The target is a MaoC-like domain-containing protein from Bacillaceae, possibly just one domain of it, and the binder is a 118-residue nanobody.

Target sequence: MISFYEEMEIEITEHLVKQYAAVSGDTNPIHLLKAAANQAGFPIQVAHGMLSMAMGAKIISPLLLNGWMLSNYKMTFSSPLFVYDILRLKTEMVTQTNQRISLKAIGENQHRDRVVCGKIEFRNE

Starting design: QVKLEESGGGLVQAGGSLRLSCAASGRTFIIDIMGWFRQTPGKERELVAAIYRNIRRKHYADSVKGRFTISRDNAKSTVYLQMNSLKPEDTAVYYCAAGGSNGRFVYWGPGTQVTVSS

Backbone model:
């Protein structure tokens, strides 16, 4: 039986966003250049939505190391996340059987605005 | 449809202060972010300040931090920009802007001229 409650706090730095752009191949200038973000109508560079999912994958790595396989990973983005925001990501176990784990993920910024929520499911087969 | 109308621009001496106002009308319930951009001829527009319906969430350009304060009256759908310690380089057309929950500004006012003399 596994009890899994993880939290992490991630500062969205320019460096982090540049690293994600390189790995993902998404180099849209709205993520990288303040002037381009302003021209597109954003107040500052926008963090990639998928960066939040990448950080969520990092928080769940202990389950992966203990033989659980990711079977579903869905997130809904409800508010923009910008460079220099702080993302507070929390996961909680919703259900656990011998063959399946379901986690709830919730992400908020430093102002307690909901940025992301989602479900992460695992199988042990 | 959303309409934005700026007021409060004008001529001021360096070191002076000016307060811009922008009232939104029409379908204002769709607005989440409001703010100010500025543009000088021949240059790209740049953010000055932005504020969300959650008025604690704000953005400022580095060049105006500590000198400008953005505020918002949600009941009046009005955003304000208090500009203190004005410098000649603050001279520009200032545009009020508004957008929805995705944080992108899509509604724009006609602009108001701010001129700071040395």
């Amino acid at each position: 039986m596994i009890s899994f409650y993880e939290e992490m706090e991630i500062e969205i730095t320019e460096h982090l966003v540049k690293q994600y752009a390189a790995v993902s191949g998404d180099t849209n200038p709205i993520h990288l250049l303040k002037a381009a973000a302003n021209q597109a109508g954003f107040p500052i560079q926008v963090a990639h939505g998928m960066l939040s999912m990448a950080m969520g994958a990092k928080i769940i790595s202990p389950l992966l190391l203990n033989g659980w396989m990711l079977s579903n990973y869905k997130m809904t983005f409800s508010s923009p996340l910008f460079v220099y925001d702080i993302l507070r990501l929390k996961t909680e176990m919703v259900t656990q059987t011998n063959q399946r784990i379901s986690l709830k993920a919730i992400g908020e910024n430093q102002h307690r605005d909901r940025v992301v929520c989602g479900k992460i499911e695992f199988r042990n087969e | 449809q959303v309409k934005l109308e700026e007021s409060g621009g004008g001529l001021v001496q360096a070191g002076g202060s000016l307060r811009l106002s922008c009232a939104a009308s029409g379908r204002t319930f769709i607005i989440d972010i409001m703010g100010w951009f500025r543009q000088t001829p021949g240059k790209e527009r740049e953010l000055v300040a932005a504020i969300y319906r959650n008025i604690r969430r704000k953005h400022y350009a580095d060049s105006v931090k500590g000198r400008f304060t953005i505020s918002r009256d949600n009941a009046k759908s009005t955003v304000y920009l208090q500009m203190n310690s004005l410098k000649p380089e603050d001279t520009a057309v200032y545009y009020c802007a508004a957008g929805g929950s995705n944080g992108r500004f899509v509604y724009w006012g006609p602009g108001t001229q701010v001129t700071v003399s040395s």

Numbering runs sequentially along each chain and follows no antibody scheme. Every structure and binding outcome here is computed, not measured.

The starting design sits across a target helix and neighbouring loops. Its framework meets the helix: Phe37 and Leu47 touch the target's Asn38, Glu44 and Arg45 touch Gln39, and Asp62 forms a salt bridge with Lys34. The binder's Ile33, Leu47, His59 and Phe105 surround the target's Pro43, while Arg104 and Phe105 in CDR3 hydrogen-bond to the target backbone at Ala40 and Gly41. In CDR2, Asn54 hydrogen-bonds to the target's Asp113, and Arg57 reaches Ser79, Pro80, Asp85, His111 and Asp113. This design is the first lead, and each variant is made from the current lead.

## Variant 1

The binder takes leucine in place of Ile33, glutamine in place of Asn54, and prolines in place of Ser101 and Gly103. Predicted binding strength seems lower than for the current lead.

No reliable pose emerges. In the lead, Ile33 rests on the target's Pro43 and Asn54 bonds to Asp113. The prolines may restrict CDR3, but their effect cannot be separated from the others.

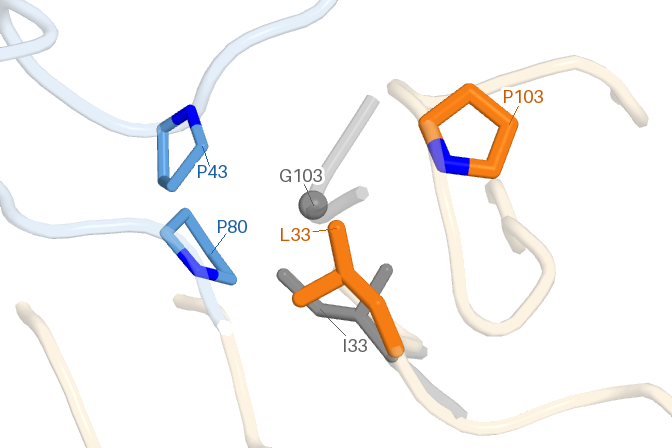
Gly103 to proline and Ile33 to leucine, overlaid on the lead's pose near target Pro43 and Pro80, with old side chains gray, new ones orange and target residues blue. These views use one predicted model apiece and draw its polar contacts as dashes; the text goes by what most predictions agree on, which may be fewer bonds.

## Variant 2

If you put aspartate in place of Asn54, alanine in place of Arg56, serine in place of Arg57 and glycine in place of Arg104, predicted binding goes down.

The model cannot place this binder with confidence. Serine is too short and lacks the charge to keep Arg57's salt bridges with the target's Asp85 and Asp113, and the new aspartate would face Asp113. A charge mismatch is a plausible cause.

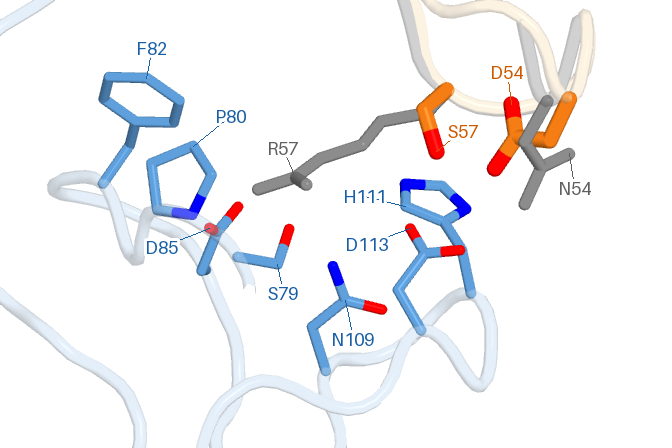
Arg57 to serine and Asn54 to aspartate, overlaid on the lead's pose near target Asp85, His111 and Asp113.

## Variant 3

This variant has serine in place of Arg56, glutamate in place of Arg104 and tryptophan in place of Phe105. Of the two designs, the current lead is the better predicted binder.

The pose is uncertain. Arg56 only grazes the target's His111, but Arg104 bonds to the backbone of Ala40, probably as a donor, which glutamate cannot imitate. Tryptophan may also crowd the target's Gly41 and Pro43.

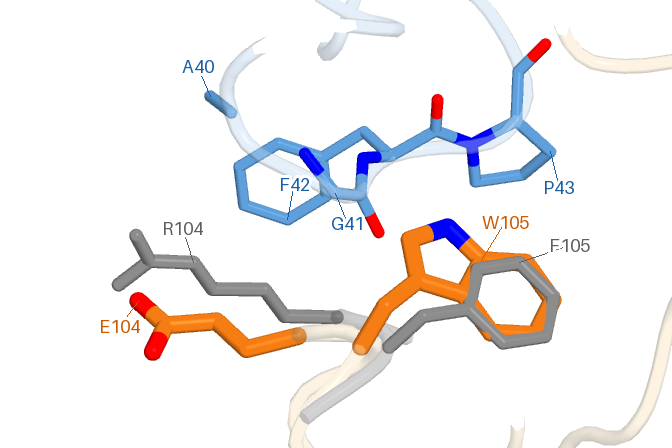
Phe105 to tryptophan and Arg104 to glutamate, overlaid on the lead's pose near target Ala40 through Pro43.

## Variant 4

CDR2 takes tryptophan in place of Tyr52, proline in place of Arg56, and phenylalanines in place of Asn54 and Arg57. The complex is predicted to bind less tightly than the current lead's.

No dependable pose is found. Phenylalanine cannot supply the polar bonds that Asn54 and Arg57 make to the target's aspartates, so this patch may be poorly served by nonpolar rings.

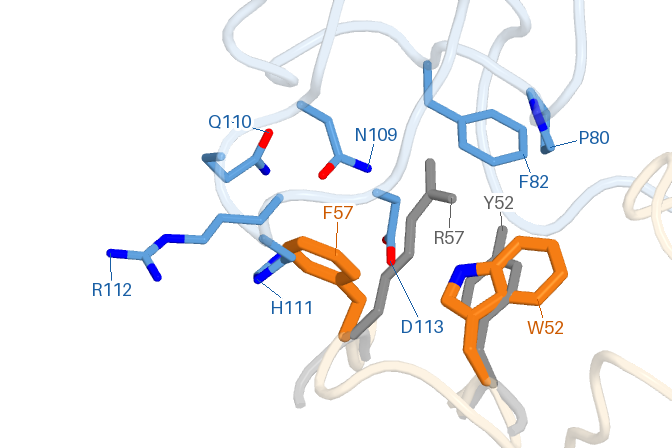
Arg57 to phenylalanine and Tyr52 to tryptophan, overlaid on the lead's pose near target Pro80, Phe82, His111 and Asp113.

## Variant 5

With alanine in place of Gly103 in CDR3, predicted binding strength seems level with the current lead.

Glycine only brushes the target, whereas alanine packs against its Phe82. Meanwhile the binder's Asn54 loses its hydrogen bond to Asp113, and Arg57 its bond to the Pro80 backbone. Gain and loss may cancel, and the lead is unchanged.

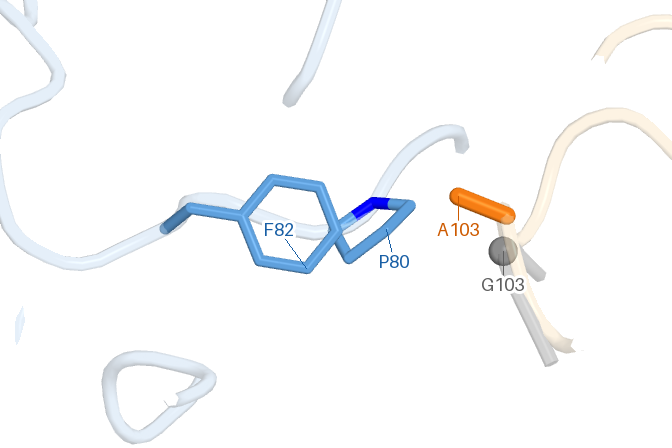
Gly103 to alanine, beside target Pro80 and Phe82.

## Variant 6

If you put arginine in place of Tyr52 in CDR2, predicted binding goes down.

Tyrosine lightly touches the target's Pro43, Pro80 and Phe82, and with arginine the model settles on no clear pose. This lone substitution shows that a light contact can still matter, presumably because a charge fits poorly among these nonpolar rings.

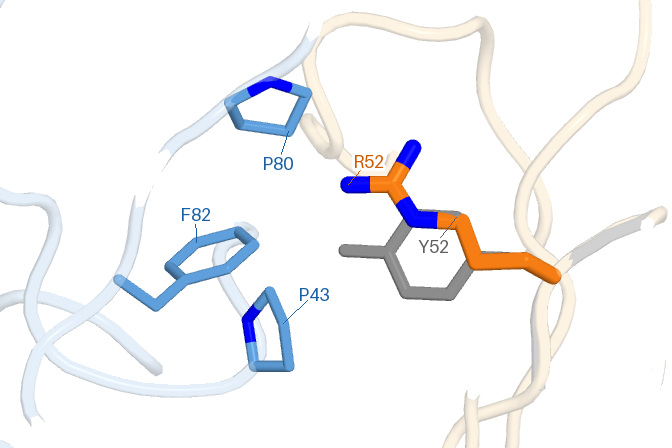
Tyr52 to arginine, overlaid on the lead's pose near target Pro43, Pro80 and Phe82.

## Variant 7

Tyrosines go in place of Arg57 and Asn102, and tryptophan in place of Gly103. Between this variant and the current lead, the prediction favors the lead.

The binder has no convincing placement. Tyrosine cannot form Arg57's salt bridges, and two large rings enter CDR3 where small residues skim the target's Phe42 and Pro80. Lost charge, crowding or both could be responsible.

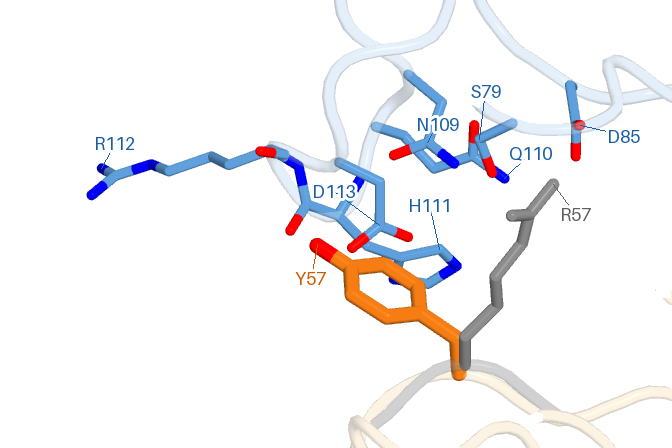
Arg57 to tyrosine, overlaid on the lead's pose near target Ser79, Asp85, His111 and Asp113.

## Variant 8

With glycine in place of Ile33, tyrosine in place of Asn54 and serine in place of Arg104, the modelled complex binds less tightly than the current lead's.

Its geometry is unresolved. Glycine leaves no side chain to cover the target's Pro43, and serine is unlikely to span Ala40, Gly41 and Phe42 as arginine does. Thinner coverage of that stretch may contribute.

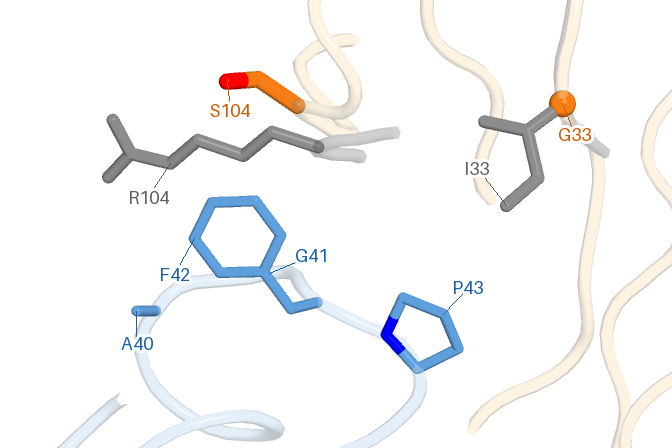
Arg104 to serine and Ile33 to glycine, overlaid on the lead's pose near target Ala40 through Pro43.

## Variant 9

Valines go in place of Ile33 and Arg56, serine in place of Arg57 and glutamate in place of Arg104. Computed binding strength seems lower than for the current lead.

No trustworthy pose results. As in variant 2, the binder gives up both Arg57, which pairs with the target's aspartates, and Arg104, which holds the Ala40 backbone. Their separate costs are unknown.

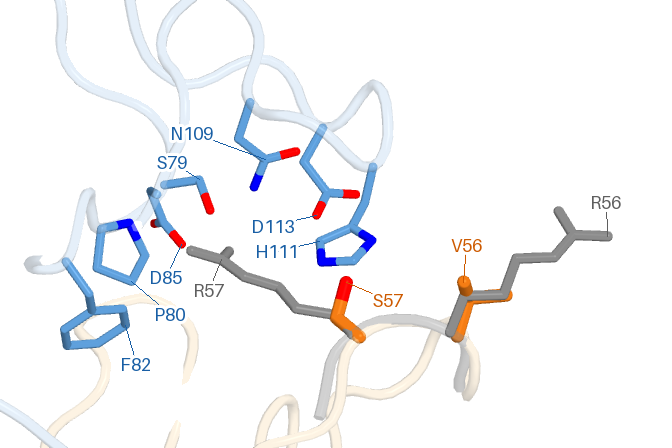
Arg57 to serine and Arg56 to valine, overlaid on the lead's pose near target Asp85, His111 and Asp113.

## Variant 10

If you put lysine in place of Gly103, predicted binding goes up sharply.

Where glycine barely meets the target, lysine packs against its Pro80 and Phe82 and forms a salt bridge with Asp113. A hydrocarbon stem with a charged tip seems well suited to nonpolar rings beside an acid.

Elsewhere, the binder's Arg57 gains a hydrogen bond to the target's His111 and loses the one to Pro80, Asn54 releases Asp113, and His59 gains contact with Ile44. The binder's Leu47 exchanges its backbone bond to Asn38 for packing. This variant becomes the current lead.

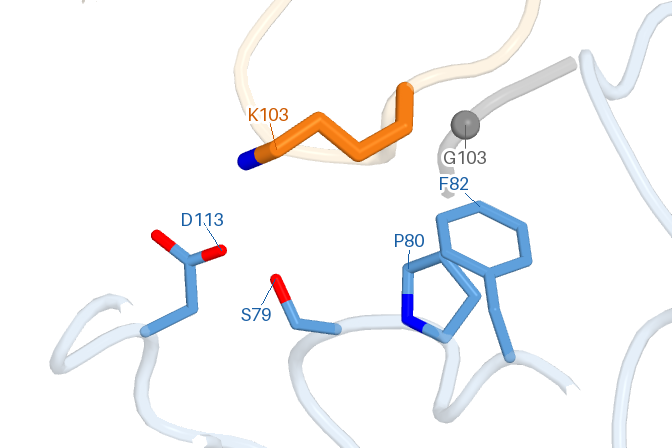
Gly103 to lysine, beside target Ser79, Pro80, Phe82 and Asp113.

## Variant 11

This variant has arginine in place of Ile33, leucine in place of Tyr52, phenylalanine in place of Arg57 and glutamine in place of Asn102. The current lead is by far the better predicted binder of the two.

The model offers no firm pose. A charge replaces the nonpolar contact with the target's Pro43, while phenylalanine cannot keep Arg57's bonds to His111 and Asp113. Either mismatch could be costly.

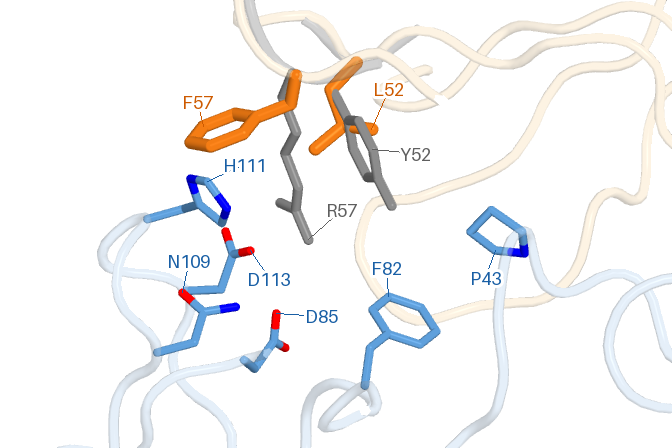
Arg57 to phenylalanine and Tyr52 to leucine, overlaid on the lead's pose near target Pro43, Phe82, His111 and Asp113.

## Variant 12

With tyrosine in place of Arg57, tryptophan in place of His59 and valine in place of Asn102, the complex is expected to bind much less tightly than the current lead's.

Placement is again unreliable. Tyrosine lacks the charge to pair with the target's Asp113, and tryptophan may be too large where His59 sits against the target's Pro43 and Ile44.

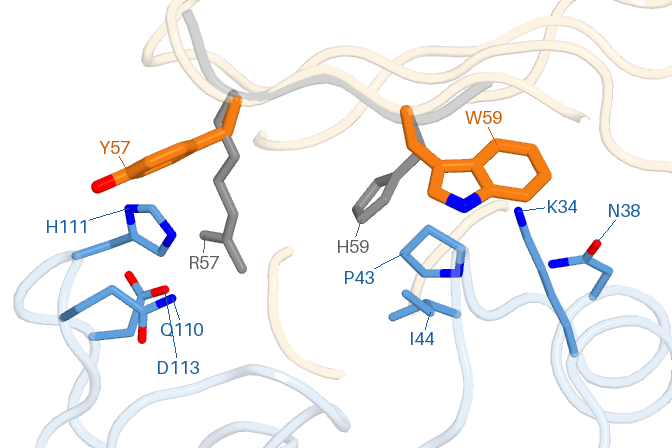
Arg57 to tyrosine and His59 to tryptophan, overlaid on the lead's pose near target Pro43, Ile44, His111 and Asp113.

## Variant 13

With threonine in place of Asn102 in CDR3, predicted binding strength seems about the same as for the current lead.

Both residues merely graze the target's Phe42 and Pro80, so swapping these small polar side chains apparently matters little. The lead keeps asparagine.

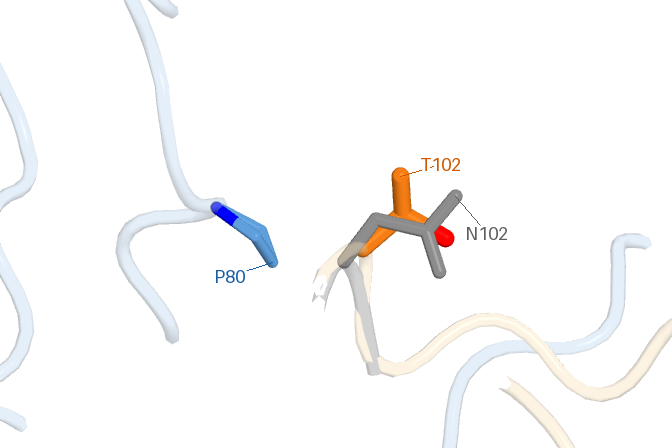
Asn102 to threonine, beside target Pro80.

## Variant 14

If you put proline in place of Ile55, aspartate in place of Ser101 and methionine in place of Phe105, predicted binding goes up.

Position 55 in CDR2 has no steady target contact before or after, and position 101 stays marginal. Methionine keeps phenylalanine's packing and backbone hydrogen bond with the target's Gly41, and the binder's Leu47 trades packing on Asn38 for its earlier backbone bond. These contacts do not clearly explain the gain, though proline might stiffen CDR2. All three substitutions enter the current lead.

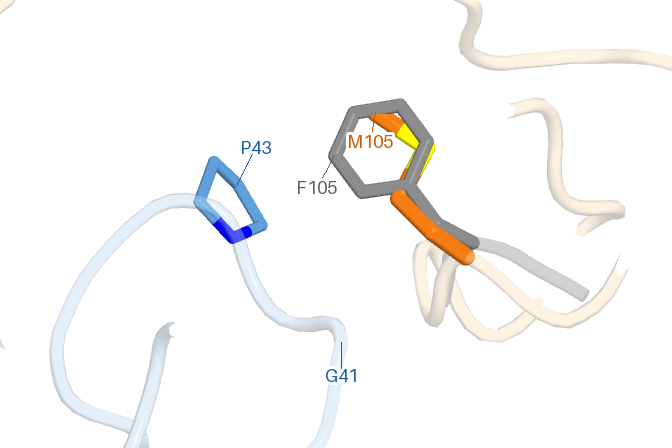
Phe105 to methionine, beside target Gly41 and Pro43.

## Variant 15

The binder takes leucine in place of Ile33, phenylalanine in place of Tyr52, histidine in place of Arg57 and arginine in place of Asn102. Of the two designs, the current lead is predicted to bind better.

Leucine still covers the target's Pro43, Phe52 packs against Phe82, and Arg102 remains peripheral. Histidine preserves the contacts with the target's His111 but not the salt bridge to Asp113, and the binder's Leu47 loses its backbone bond to Asn38. Those losses may outweigh the added packing.

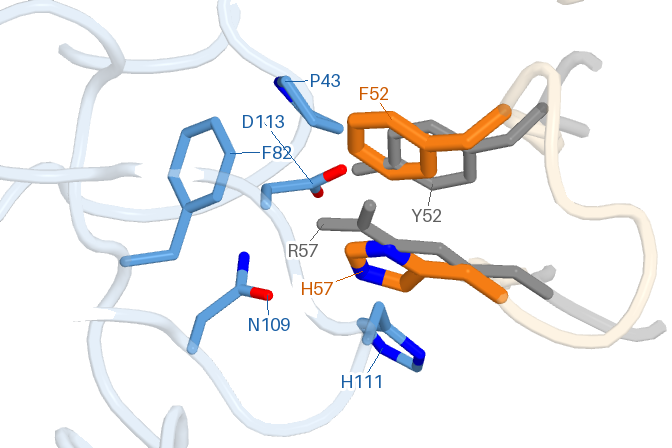
Arg57 to histidine and Tyr52 to phenylalanine, beside target Pro43, Phe82, His111 and Asp113.

## Variant 16

With phenylalanine in place of Tyr52, aspartate in place of Asn102 and tryptophan in place of Lys103, the modelled complex binds far less tightly than the current lead's.

No credible pose is obtained. Tryptophan may not fit where the flexible lysine lies along the target's Pro80 and Phe82, and the new aspartate adds a second acid beside the binder's Asp101. Neither effect is isolated.

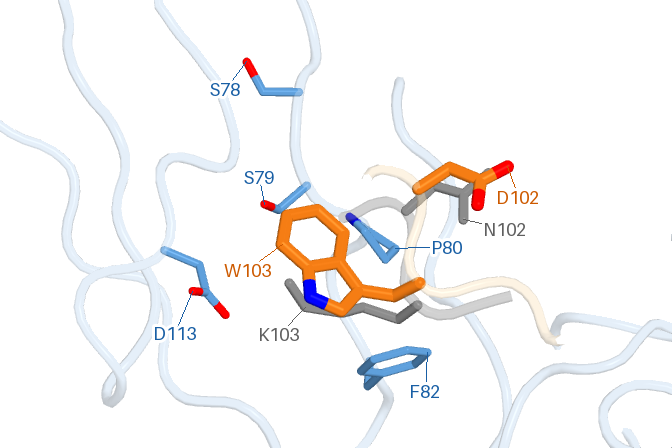
Lys103 to tryptophan and Asn102 to aspartate, overlaid on the lead's pose near target Pro80, Phe82 and Asp113.

## Variant 17

Phenylalanine goes in place of Tyr52, serine in place of Asp101, threonine in place of Asn102 and glycine in place of Lys103. Predicted binding strength seems higher than for the current lead.

Phe52 now packs against the target's Pro80 and Phe82, the rings lysine had covered, while binder positions 101 to 103 touch only lightly. Asn54 regains its bond to the target's Asp113, and Phe37 gains contact with Gly41. Arg57 gives up its bonds to His111 and Asp113 and engages Ser79, the Pro80 backbone and Asp85.

Phe52 may be taking over lysine's packing role, which would explain why glycine is acceptable again. It also appears in two losing variants, however, so the credit belongs to the combination. This becomes the current lead.

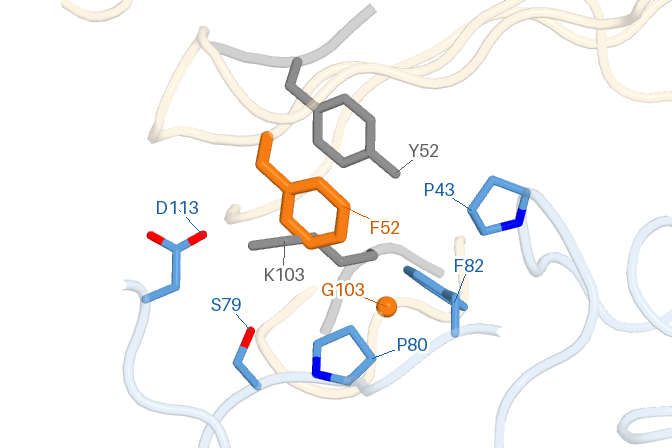
Lys103 to glycine and Tyr52 to phenylalanine, beside target Pro43, Pro80, Phe82 and Asp113.

## Variant 18

If you put phenylalanine in place of Ile33, tyrosines in place of Arg57 and Arg104, and glutamate in place of His59, predicted binding goes down steeply.

The binder shifts on the target. Phe33 spreads over the target's Phe42, Pro43 and Phe82, Glu59 leaves Pro43 and Phe82 to pair with Lys34, and Tyr104 bonds to the target's Ala47 backbone instead of Ala40. Of Arg57's contacts, tyrosine keeps only the packing on His111. The binder's Leu47 and Asn54 also lose their hydrogen bonds. The new contacts apparently cannot make up for the old polar network.

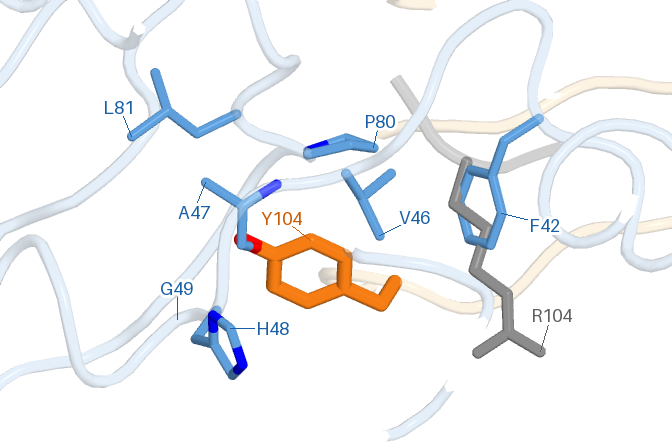
Arg104 to tyrosine, with the earlier binder overlaid on the new pose, near target Phe42, Val46, Ala47, Gly49 and Pro80.

## What the target wants

The best design is variant 17, which has a confidently modelled interface and is predicted to bind far better than the start. It differs from the start by Phe52, Pro55, Thr102 and Met105.

Final design: QVKLEESGGGLVQAGGSLRLSCAASGRTFIIDIMGWFRQTPGKERELVAAIFRNPRRKHYADSVKGRFTISRDNAKSTVYLQMNSLKPEDTAVYYCAAGGSTGRMVYWGPGTQVTVSS

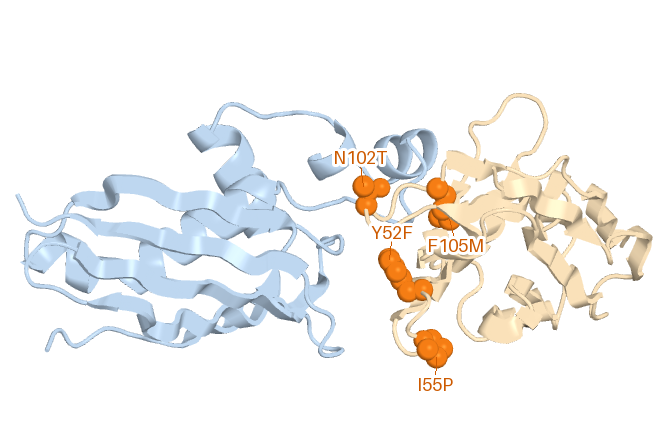
The whole final complex, with the target pale blue, the binder pale orange and side chains that differ from the start as orange spheres.

The predictions favor nonpolar cover for the target's Pro43, Pro80 and Phe82. The binder's Ile33, Leu47 and His59 cover Pro43, while Pro80 and Phe82 can be served by Phe52 with glycine at 103, or by Lys103 with tyrosine at 52.

At the target's Asp85 and Asp113, they favor a long, positive hydrogen-bond donor at binder position 57. At the Ala40 and Gly41 backbone, they favor Arg104 and a main-chain bond from position 105, which methionine and phenylalanine both provide. Every variant replacing Arg57 or Arg104 fares worse, although always with other substitutions present. The framework contacts with the target's Asn38 and Gln39 come from residues that are never varied, so their worth is untested.

Small polar residues appear adequate at binder positions 101 and 102. The predictions argue against arginine at 52 and, less directly, against proline or tryptophan at 103 and aromatic rings in place of the polar residues at 54, 57 and 104.